# Mutations in a minibinder against a PilZ domain-containing protein

The starting design was a 69-residue minibinder that laid two helices across the β-strands of its target, a PilZ domain-containing protein.

Target sequence: MLANRRRSERRACRNFAKIQFATGGLPRDCMITDMSDGGVKIIAEYPEIPAEFTVIFSEGRPRQCKLAWRIGCELGAQFLD

Starting design: SDLDEAERERMVEQLRSMFDEMDEVSRELREQGMDREEVERRFRRVLRGMYRHNRDEEEAREVFEEYMS

Structure prediction before any mutation:
């Protein structure tokens, strides 16, 4: 009867995000340029990235990721969770 | 050598393509209402990390410095 008025917040697909490394330190800025159900494409400040890390999106839950590929400063990450 | 020049040209083209995409995302975010100074600050943070990695090549350094100025 009454429609559910809670709007799903739009995924922040193409947006800034942060990467949190398991080795510690503060989360670092990055940019998400593409996202799918299975993973994300990221432009990030580091040339050396741990095999696993957390992506903290501007909206939605943080996601555990593993590095799938890297070409220069562009990363492909696969969701693990 | 010819290989060095070809590799340098590919690197520069890849950087320019990446910067074009970053600019497009940043423009989209500003159009969606994100504060311009916040977009610029976060954009520059990403750039600075990449700049440290790429500054040893003169042409790459010049491209990065254009975006960081």
């Amino acid at each position: 009867m009454l429609a559910n008025r809670r709007r799903s917040e739009r995924r922040a697909c193409r947006n800034f995000a942060k990467i949190q490394f398991a080795t510690g330190g503060l989360p670092r800025d990055c940019m998400i340029t593409d996202m799918s159900d299975g993973g994300v494409k990221i432009i990030a400040e580091y040339p050396e990235i741990p095999a696993e890390f957390t992506v903290i999106f501007s909206e939605g839950r943080p996601r555990q990721c593993k590095l799938a590929w890297r070409i220069g400063c562009e990363l492909g990450a696969q969701f693990l969770d | 050598s010819d290989l060095d020049e070809a590799e340098r040209e590919r690197m520069v083209e890849q950087l320019r393509s990446m910067f074009d995409e970053m600019d497009e995302v940043s423009r989209e975010l500003r159009e969606q209402g994100m504060d311009r100074e916040e977009v610029e600050r976060r954009f520059r943070r990403v750039l600075r990390g990449m700049y440290r990695h790429n500054r040893d090549e003169e042409e790459a350094r010049e491209v990065f410095e254009e975006y960081m100025s």

On binder helix 1, M18, M22 and V25 covered a hydrophobic patch around target M31 and I43, while E21 and E28 paired with target R14. Binder L29 and the helix 2 residues V39, R42 and F43 gathered around target F16. Binder R42 and R45 formed salt bridges with target D29, and binder V46, M50 and H53 continued along the target past C30 toward C73 and P47.

Every structure here, like every gain, loss or tie in binding, was computed rather than measured. Each mutant was built on the current lead, the best design up to that point.

## R42N

Binder R42, on helix 2, lay against target F16 and paired with D29, close to the like charge of target K18. Under R42N, predicted affinity went down sharply, and the mutation was dropped. The mutant could not be placed reliably on the target. Asparagine is short and neutral, so the starting sequence may have had too little grip elsewhere to spare the arginine's contacts.

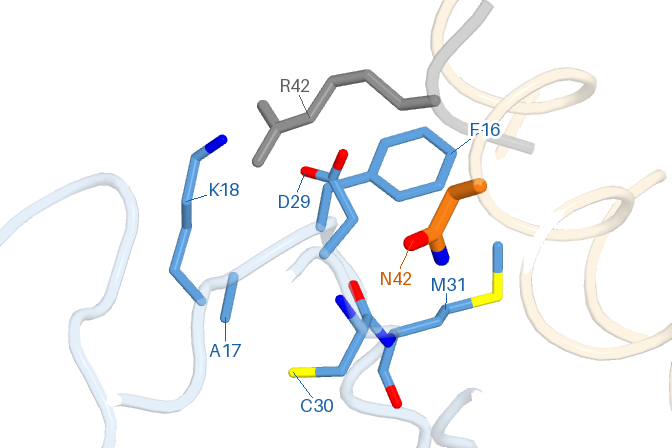
R42N laid onto the earlier pose near target F16, K18 and D29, with the old side chain gray, the new one orange and target residues blue. Here and below, any dashes link polar atoms that lie close in one sampled model; the discussion ignores those that don't recur across predictions.

## F43V

Binder F43, on helix 2, rested against target F16. In predicted binding, F43V versus the current lead gave a large advantage to the lead, which was kept. No dependable binding mode emerged. A short, β-branched valine probably reached F16 poorly, and may also have suited the helix less well.

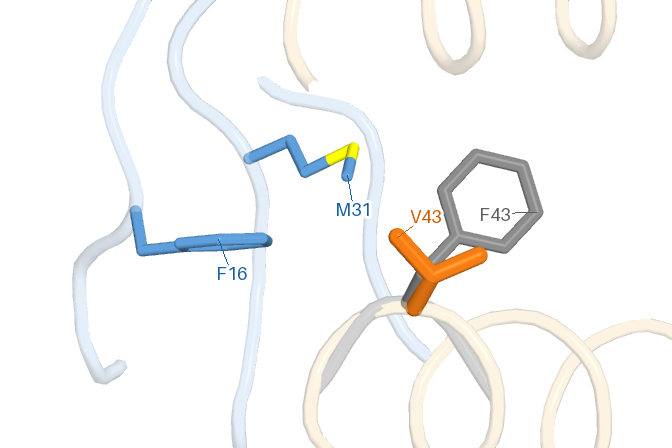
F43V beside target F16 and M31.

## M22L, V25H, F43T and V46I

On helix 1, binder M22 touched target M31 and I43, and binder V25 touched target R14 and M31. On helix 2, F43 met target F16, and V46 met target D29 and C30. With the current lead as the baseline, these four mutations greatly lowered predicted affinity and were discarded. The mutant's position was uncertain. Polar histidine and threonine at hydrophobic contacts were plausible causes, but no mutation could be singled out.

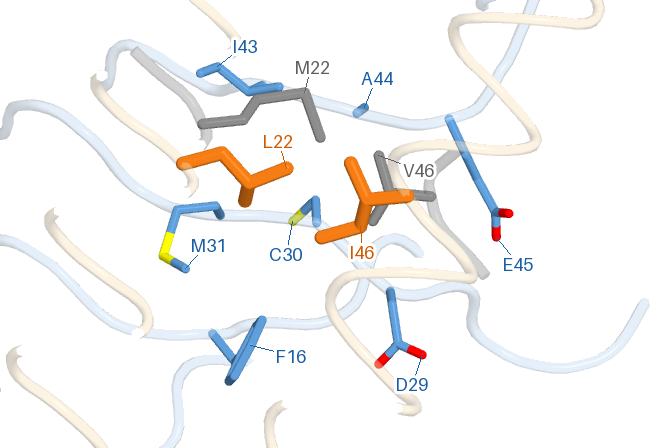
V46I and M22L near target D29, C30, M31 and I43.

## N54Y

Binder N54, at the end of helix 2, only grazed target C73. With N54Y, the binder ended up binding better in the prediction, and this mutant became the current lead. The tyrosine settled against target C73, as did binder H53, which left target P47. Binder E21 lost its salt bridge to target R14. The larger ring probably covered loop surface that asparagine could hardly reach, outweighing those losses.

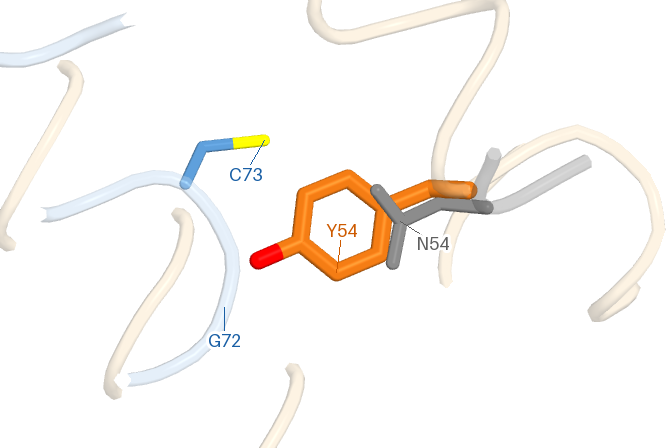
N54Y beside target G72 and C73.

## V39K

Binder V39, on helix 2, sat against target F16. Carrying V39K, the binder was predicted to bind far worse than the current lead, so valine stayed. No reliable arrangement of the complex was found. A long, charged side chain may have disrupted the nonpolar cluster around F16.

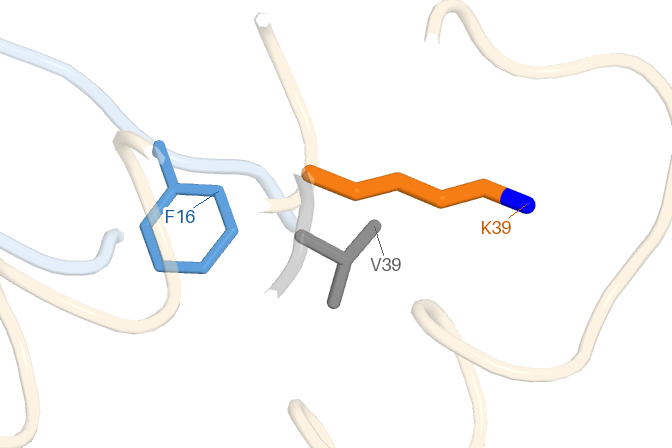
V39K laid onto the earlier pose beside target F16.

## M22F

Binder M22, on helix 1, lay across target M31 and I43. Compared with the current lead, M22F was predicted to reduce affinity and was not kept. Phenylalanine touched the same residues, so the contacts alone did not explain the loss. A rigid ring may have fitted this patch less well than flexible methionine.

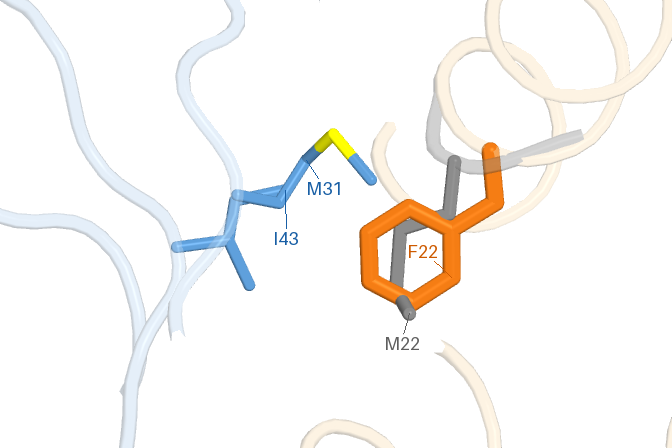
M22F against target M31 and I43.

## R42H

Binder R42 still touched target F16 and paired with D29. Under R42H, computed affinity fell steeply, and the lead stood. Histidine only brushed target D29, and the binder shifted: its V39 left target F16, and its R45 lost the salt bridge to D29. As with R42N, the arginine seemed to help hold helix 2 in place in this sequence.

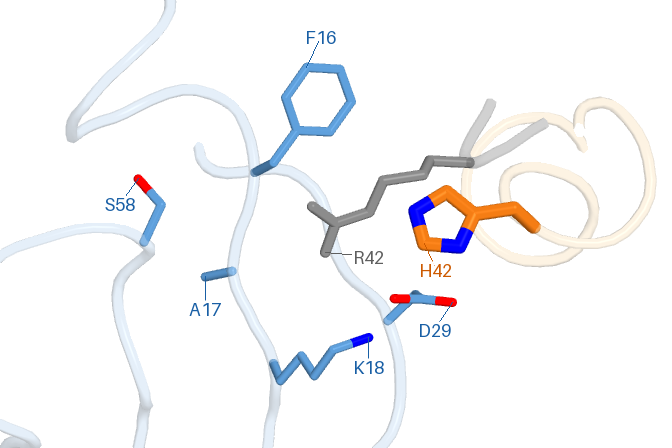
R42H near target F16, K18 and D29.

## E24R, F43I, R45T and G49H

In the current lead, binder E24 lightly touched target R14, binder F43 grazed target F16 and M31, and binder G49 grazed target E45. Binder R45 formed a salt bridge with target D29. Between this mutant and the current lead, predicted binding heavily favored the lead, which remained. The modelled complex was too uncertain to read. Removing the D29 salt bridge and placing a positive charge beside target R14 could both have contributed.

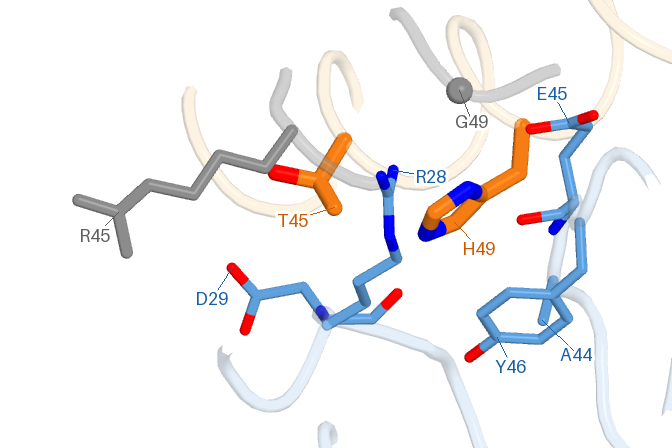
G49H and R45T laid onto the earlier pose near target D29, A44 and E45.

## Q14H and R42N

Binder Q14, on helix 1, touched target I71, while binder R42 sat by target F16, K18 and D29. With the current lead as the baseline, Q14H plus R42N raised predicted affinity, and both were carried forward.

Binder H14 kept the I71 contact and added a hydrogen bond to target E74. Binder N42 stayed against target F16, although binder V39 left that ring and binder R45 lost its salt bridge to target D29. R42N alone had been very costly in the starting design, so its effect depended on context. Extra anchoring from H14, Y54 or both may have made the arginine dispensable.

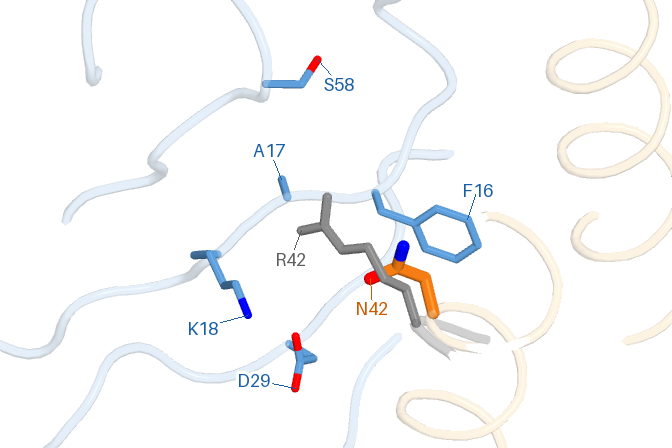
R42N near target F16, K18 and D29.

## H53Y

Binder H53, late in helix 2, lay against the target loop at G72 and C73. As for H53Y, the binder was expected to bind about as well as before, and histidine was retained. Tyrosine kept those contacts and also reached target E45, but the extra surface apparently offered no net benefit.

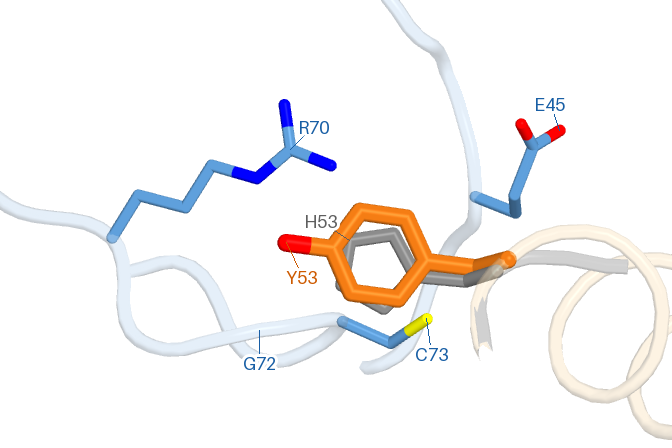
H53Y near target E45, G72 and C73.

## E21H, E28M, V39L and N42M

Binder E21 touched target T33 and paired with K41, near the like charge of target E74. Binder E28 paired with target R14, and binder N42 and, faintly, V39 touched target F16. Carrying all four mutations, the binder was modelled as binding far worse than the current lead, and none was kept. It had no trustworthy placement. Losing both glutamates' salt bridges may have mattered, as may the bulkier side chains around F16.

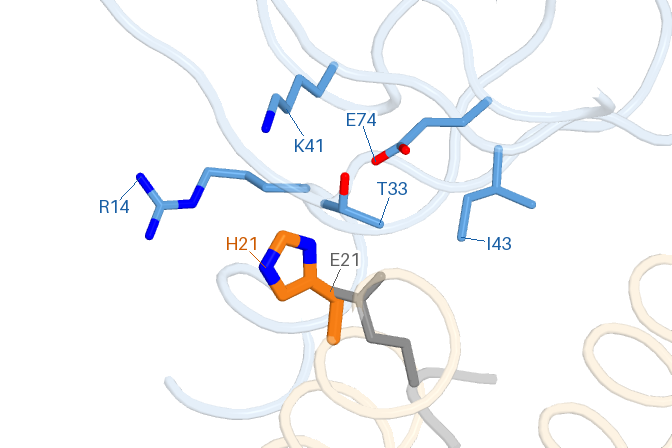
E21H near target T33, K41 and E74.

## E21T, F43K, V46I and D56P

Binder E21 sat among target T33, K41 and E74. Binder F43 grazed target F16 and M31, binder V46 touched target F16 and C30, and D56, in a binder loop, made no lasting contact. Compared with the current lead, this set was predicted to enhance affinity, and it became the new lead.

Binder T21 lay against target T33 and I43, giving up the K41 salt bridge but removing a negative charge near E74. Binder K43 met target F16, probably through its long aliphatic stem, and binder I46 spread over target F16, D29, C30, M31 and E45. Binder M34 and V39 also closed on F16, and binder R45 regained its salt bridge to D29, while binder V25 and H53 left target T33 and G72, respectively. Fuller packing and less repulsion were plausible reasons, but the gain belonged to the set as a whole.

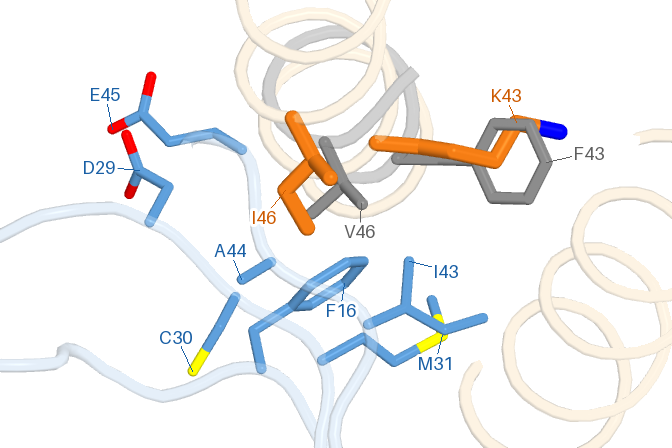
V46I and F43K near target F16, D29, C30, M31 and E45.

## T21D

Binder T21, on helix 1, touched target T33 and I43. Under T21D, predicted affinity held steady, and the lead kept threonine. Aspartate lost those contacts and brought a like charge near target E74, while binder V25 picked up T33. The tie suggested that neither packing nor charge at position 21 was decisive alone.

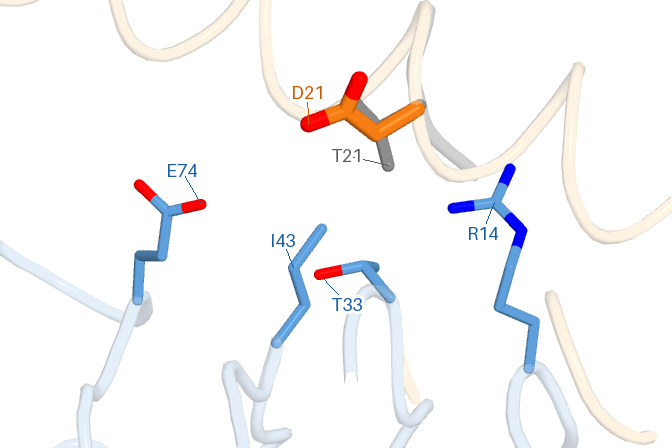
T21D near target T33, I43 and E74.

## I46L

Binder I46 covered target F16, E45 and the strand from D29 to M31. I46L versus the current lead was a tie in predicted binding, so isoleucine stayed. Leucine touched target D29, C30, A44 and E45. Binder M34 and V39 left target F16, and binder M50 lost its backbone hydrogen bond to target E45. The site seemed to accept either isomer despite these rearrangements.

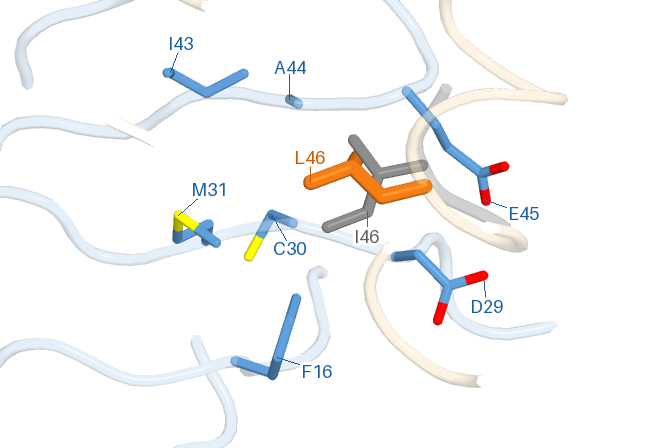
I46L near target D29, C30, A44 and E45.

## M34W and N42A

Binder M34, in the loop between the helices, and binder N42 both touched target F16. Relative to the current lead, M34W with N42A kept computed affinity at baseline and was not adopted. Tryptophan lay against target N15 instead, alanine still reached F16, and binder R45 lost its close packing with target D29. Neither original side chain appeared essential, although opposing effects could have cancelled.

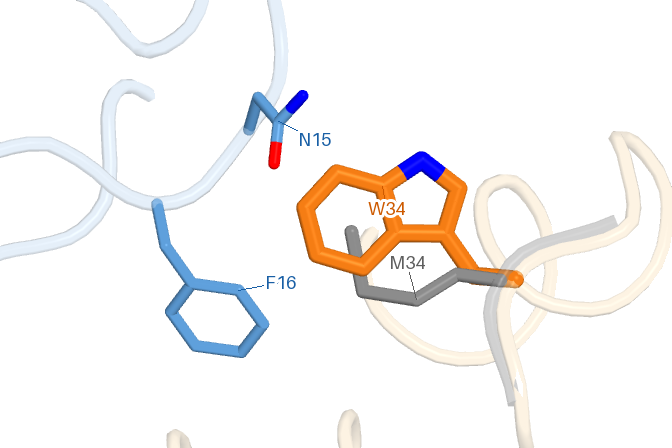
M34W beside target N15 and F16.

## H14L, M18F, M50N and Y54M

Binder H14 touched target I71 and hydrogen-bonded to E74, and binder M18 covered target I43, C73 and E74. Binder M50 touched target I43 and C73 and made a backbone hydrogen bond with E45. Binder Y54 lay against target C73 and hydrogen-bonded to its backbone. With these four mutations, the binder ended up with far worse predicted binding, and the lead was unchanged.

The binder shifted. Its L14 only skimmed target E45 and C73, its F18 lay over target I43, A44, E45 and C73, and its M54 found no stable contact. Binder N50 hydrogen-bonded to the target E45 backbone and touched target Y46. Binder T21, M22 and R45 lost interactions too. Together, the mutations probably dismantled the anchoring around target C73 and E74.

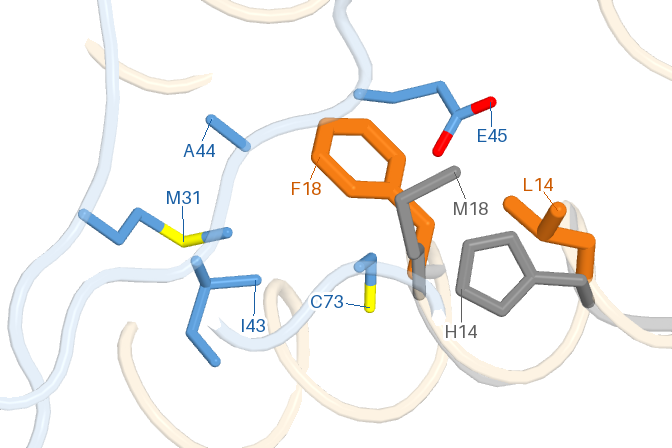
M18F and H14L near target I43, E45 and C73, with the old binder laid onto the new pose.

## M18R, V25D, V39F and I46V

Binder M18 touched target I43, C73 and E74, and binder V25 touched target R14 and M31. Binder V39 and I46 met target F16, with I46 also covering the strand around target C30. Carrying this set, the binder was predicted to bind much worse than the current lead, which was retained. No credible binding geometry emerged. Burying charges at positions 18 and 25 was a likely cost, but it could not be separated from the size changes at 39 and 46.

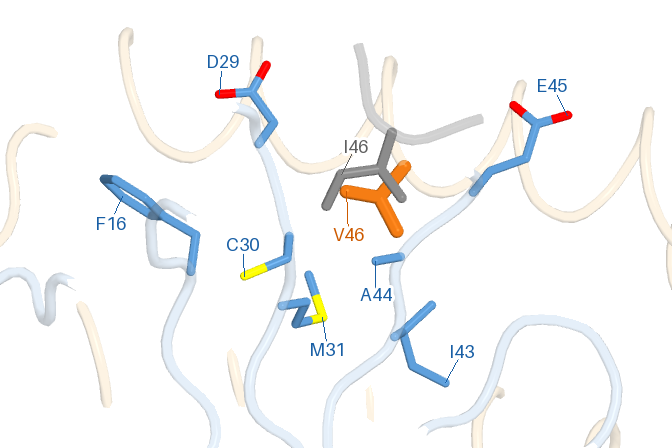
I46V near target F16, D29, C30 and M31.

## N42K

Binder N42 rested against target F16. Compared with the current lead, N42K was predicted to preserve affinity, and asparagine stayed. Lysine also touched F16, while binder M18 and R45 lost packing with target C73 and D29, respectively. It formed no salt bridge to D29, and restoring a positive charge here apparently added little.

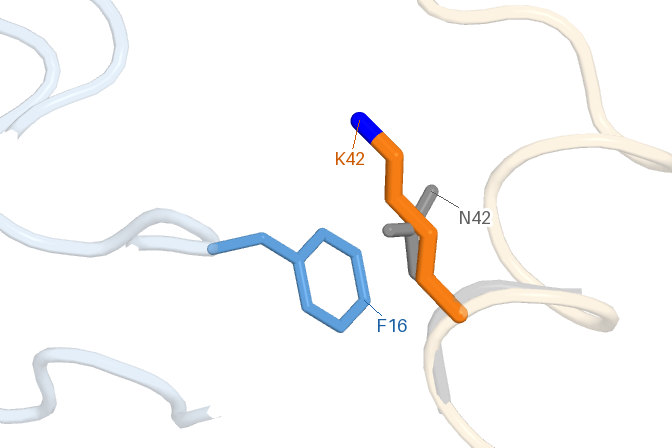
N42K beside target F16.

## The final design

The best design overall carried Q14H, E21T, R42N, F43K, V46I, N54Y and D56P. It was predicted to bind far better than the starting design, and its interface was modelled with confidence.

Final sequence: SDLDEAERERMVEHLRSMFDTMDEVSRELREQGMDREEVERNKRRILRGMYRHYRPEEEAREVFEEYMS

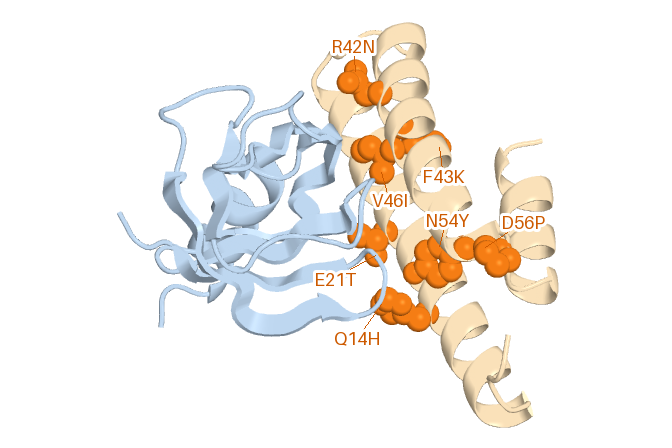
The whole final complex, with the target pale blue, the binder pale orange and side chains that differ from the start as orange spheres.

## What this target wants from a binder

The predictions favored a hydrophobic core over target M31 and I43, supplied by binder M18, M22, V25, I46 and M50. Methionine did better than phenylalanine at binder position 22, while isoleucine and leucine did about equally well at 46.

At one end, they favored a firm hold on the target segment from I71 to E74. Tyrosine at binder position 54, able both to cover C73 and to hydrogen-bond to its backbone, gave the only gain traced to a single mutation. Binder H14 added a hydrogen bond to target E74 as part of a favorable pair.

At the other end, they favored surrounding target F16 with nonpolar surface from binder L29, M34, V39 and a long side chain at 43. Binder position 42 was sensitive early on, but accepted asparagine, alanine or lysine in later designs containing H14 and Y54. Complementary charges lined the edges, with binder E24 and E28 facing target R14, E28 also reaching target R11, and binder R45 facing target D29.

The predictions disfavored lysine at binder position 39 and valine at 43, and the other β-branched residues tried at 43 appeared only in mutants that fared poorly. They also disfavored combinations that put charges into the core, removed several edge salt bridges, or replaced the residues holding target C73 and E74 all at once.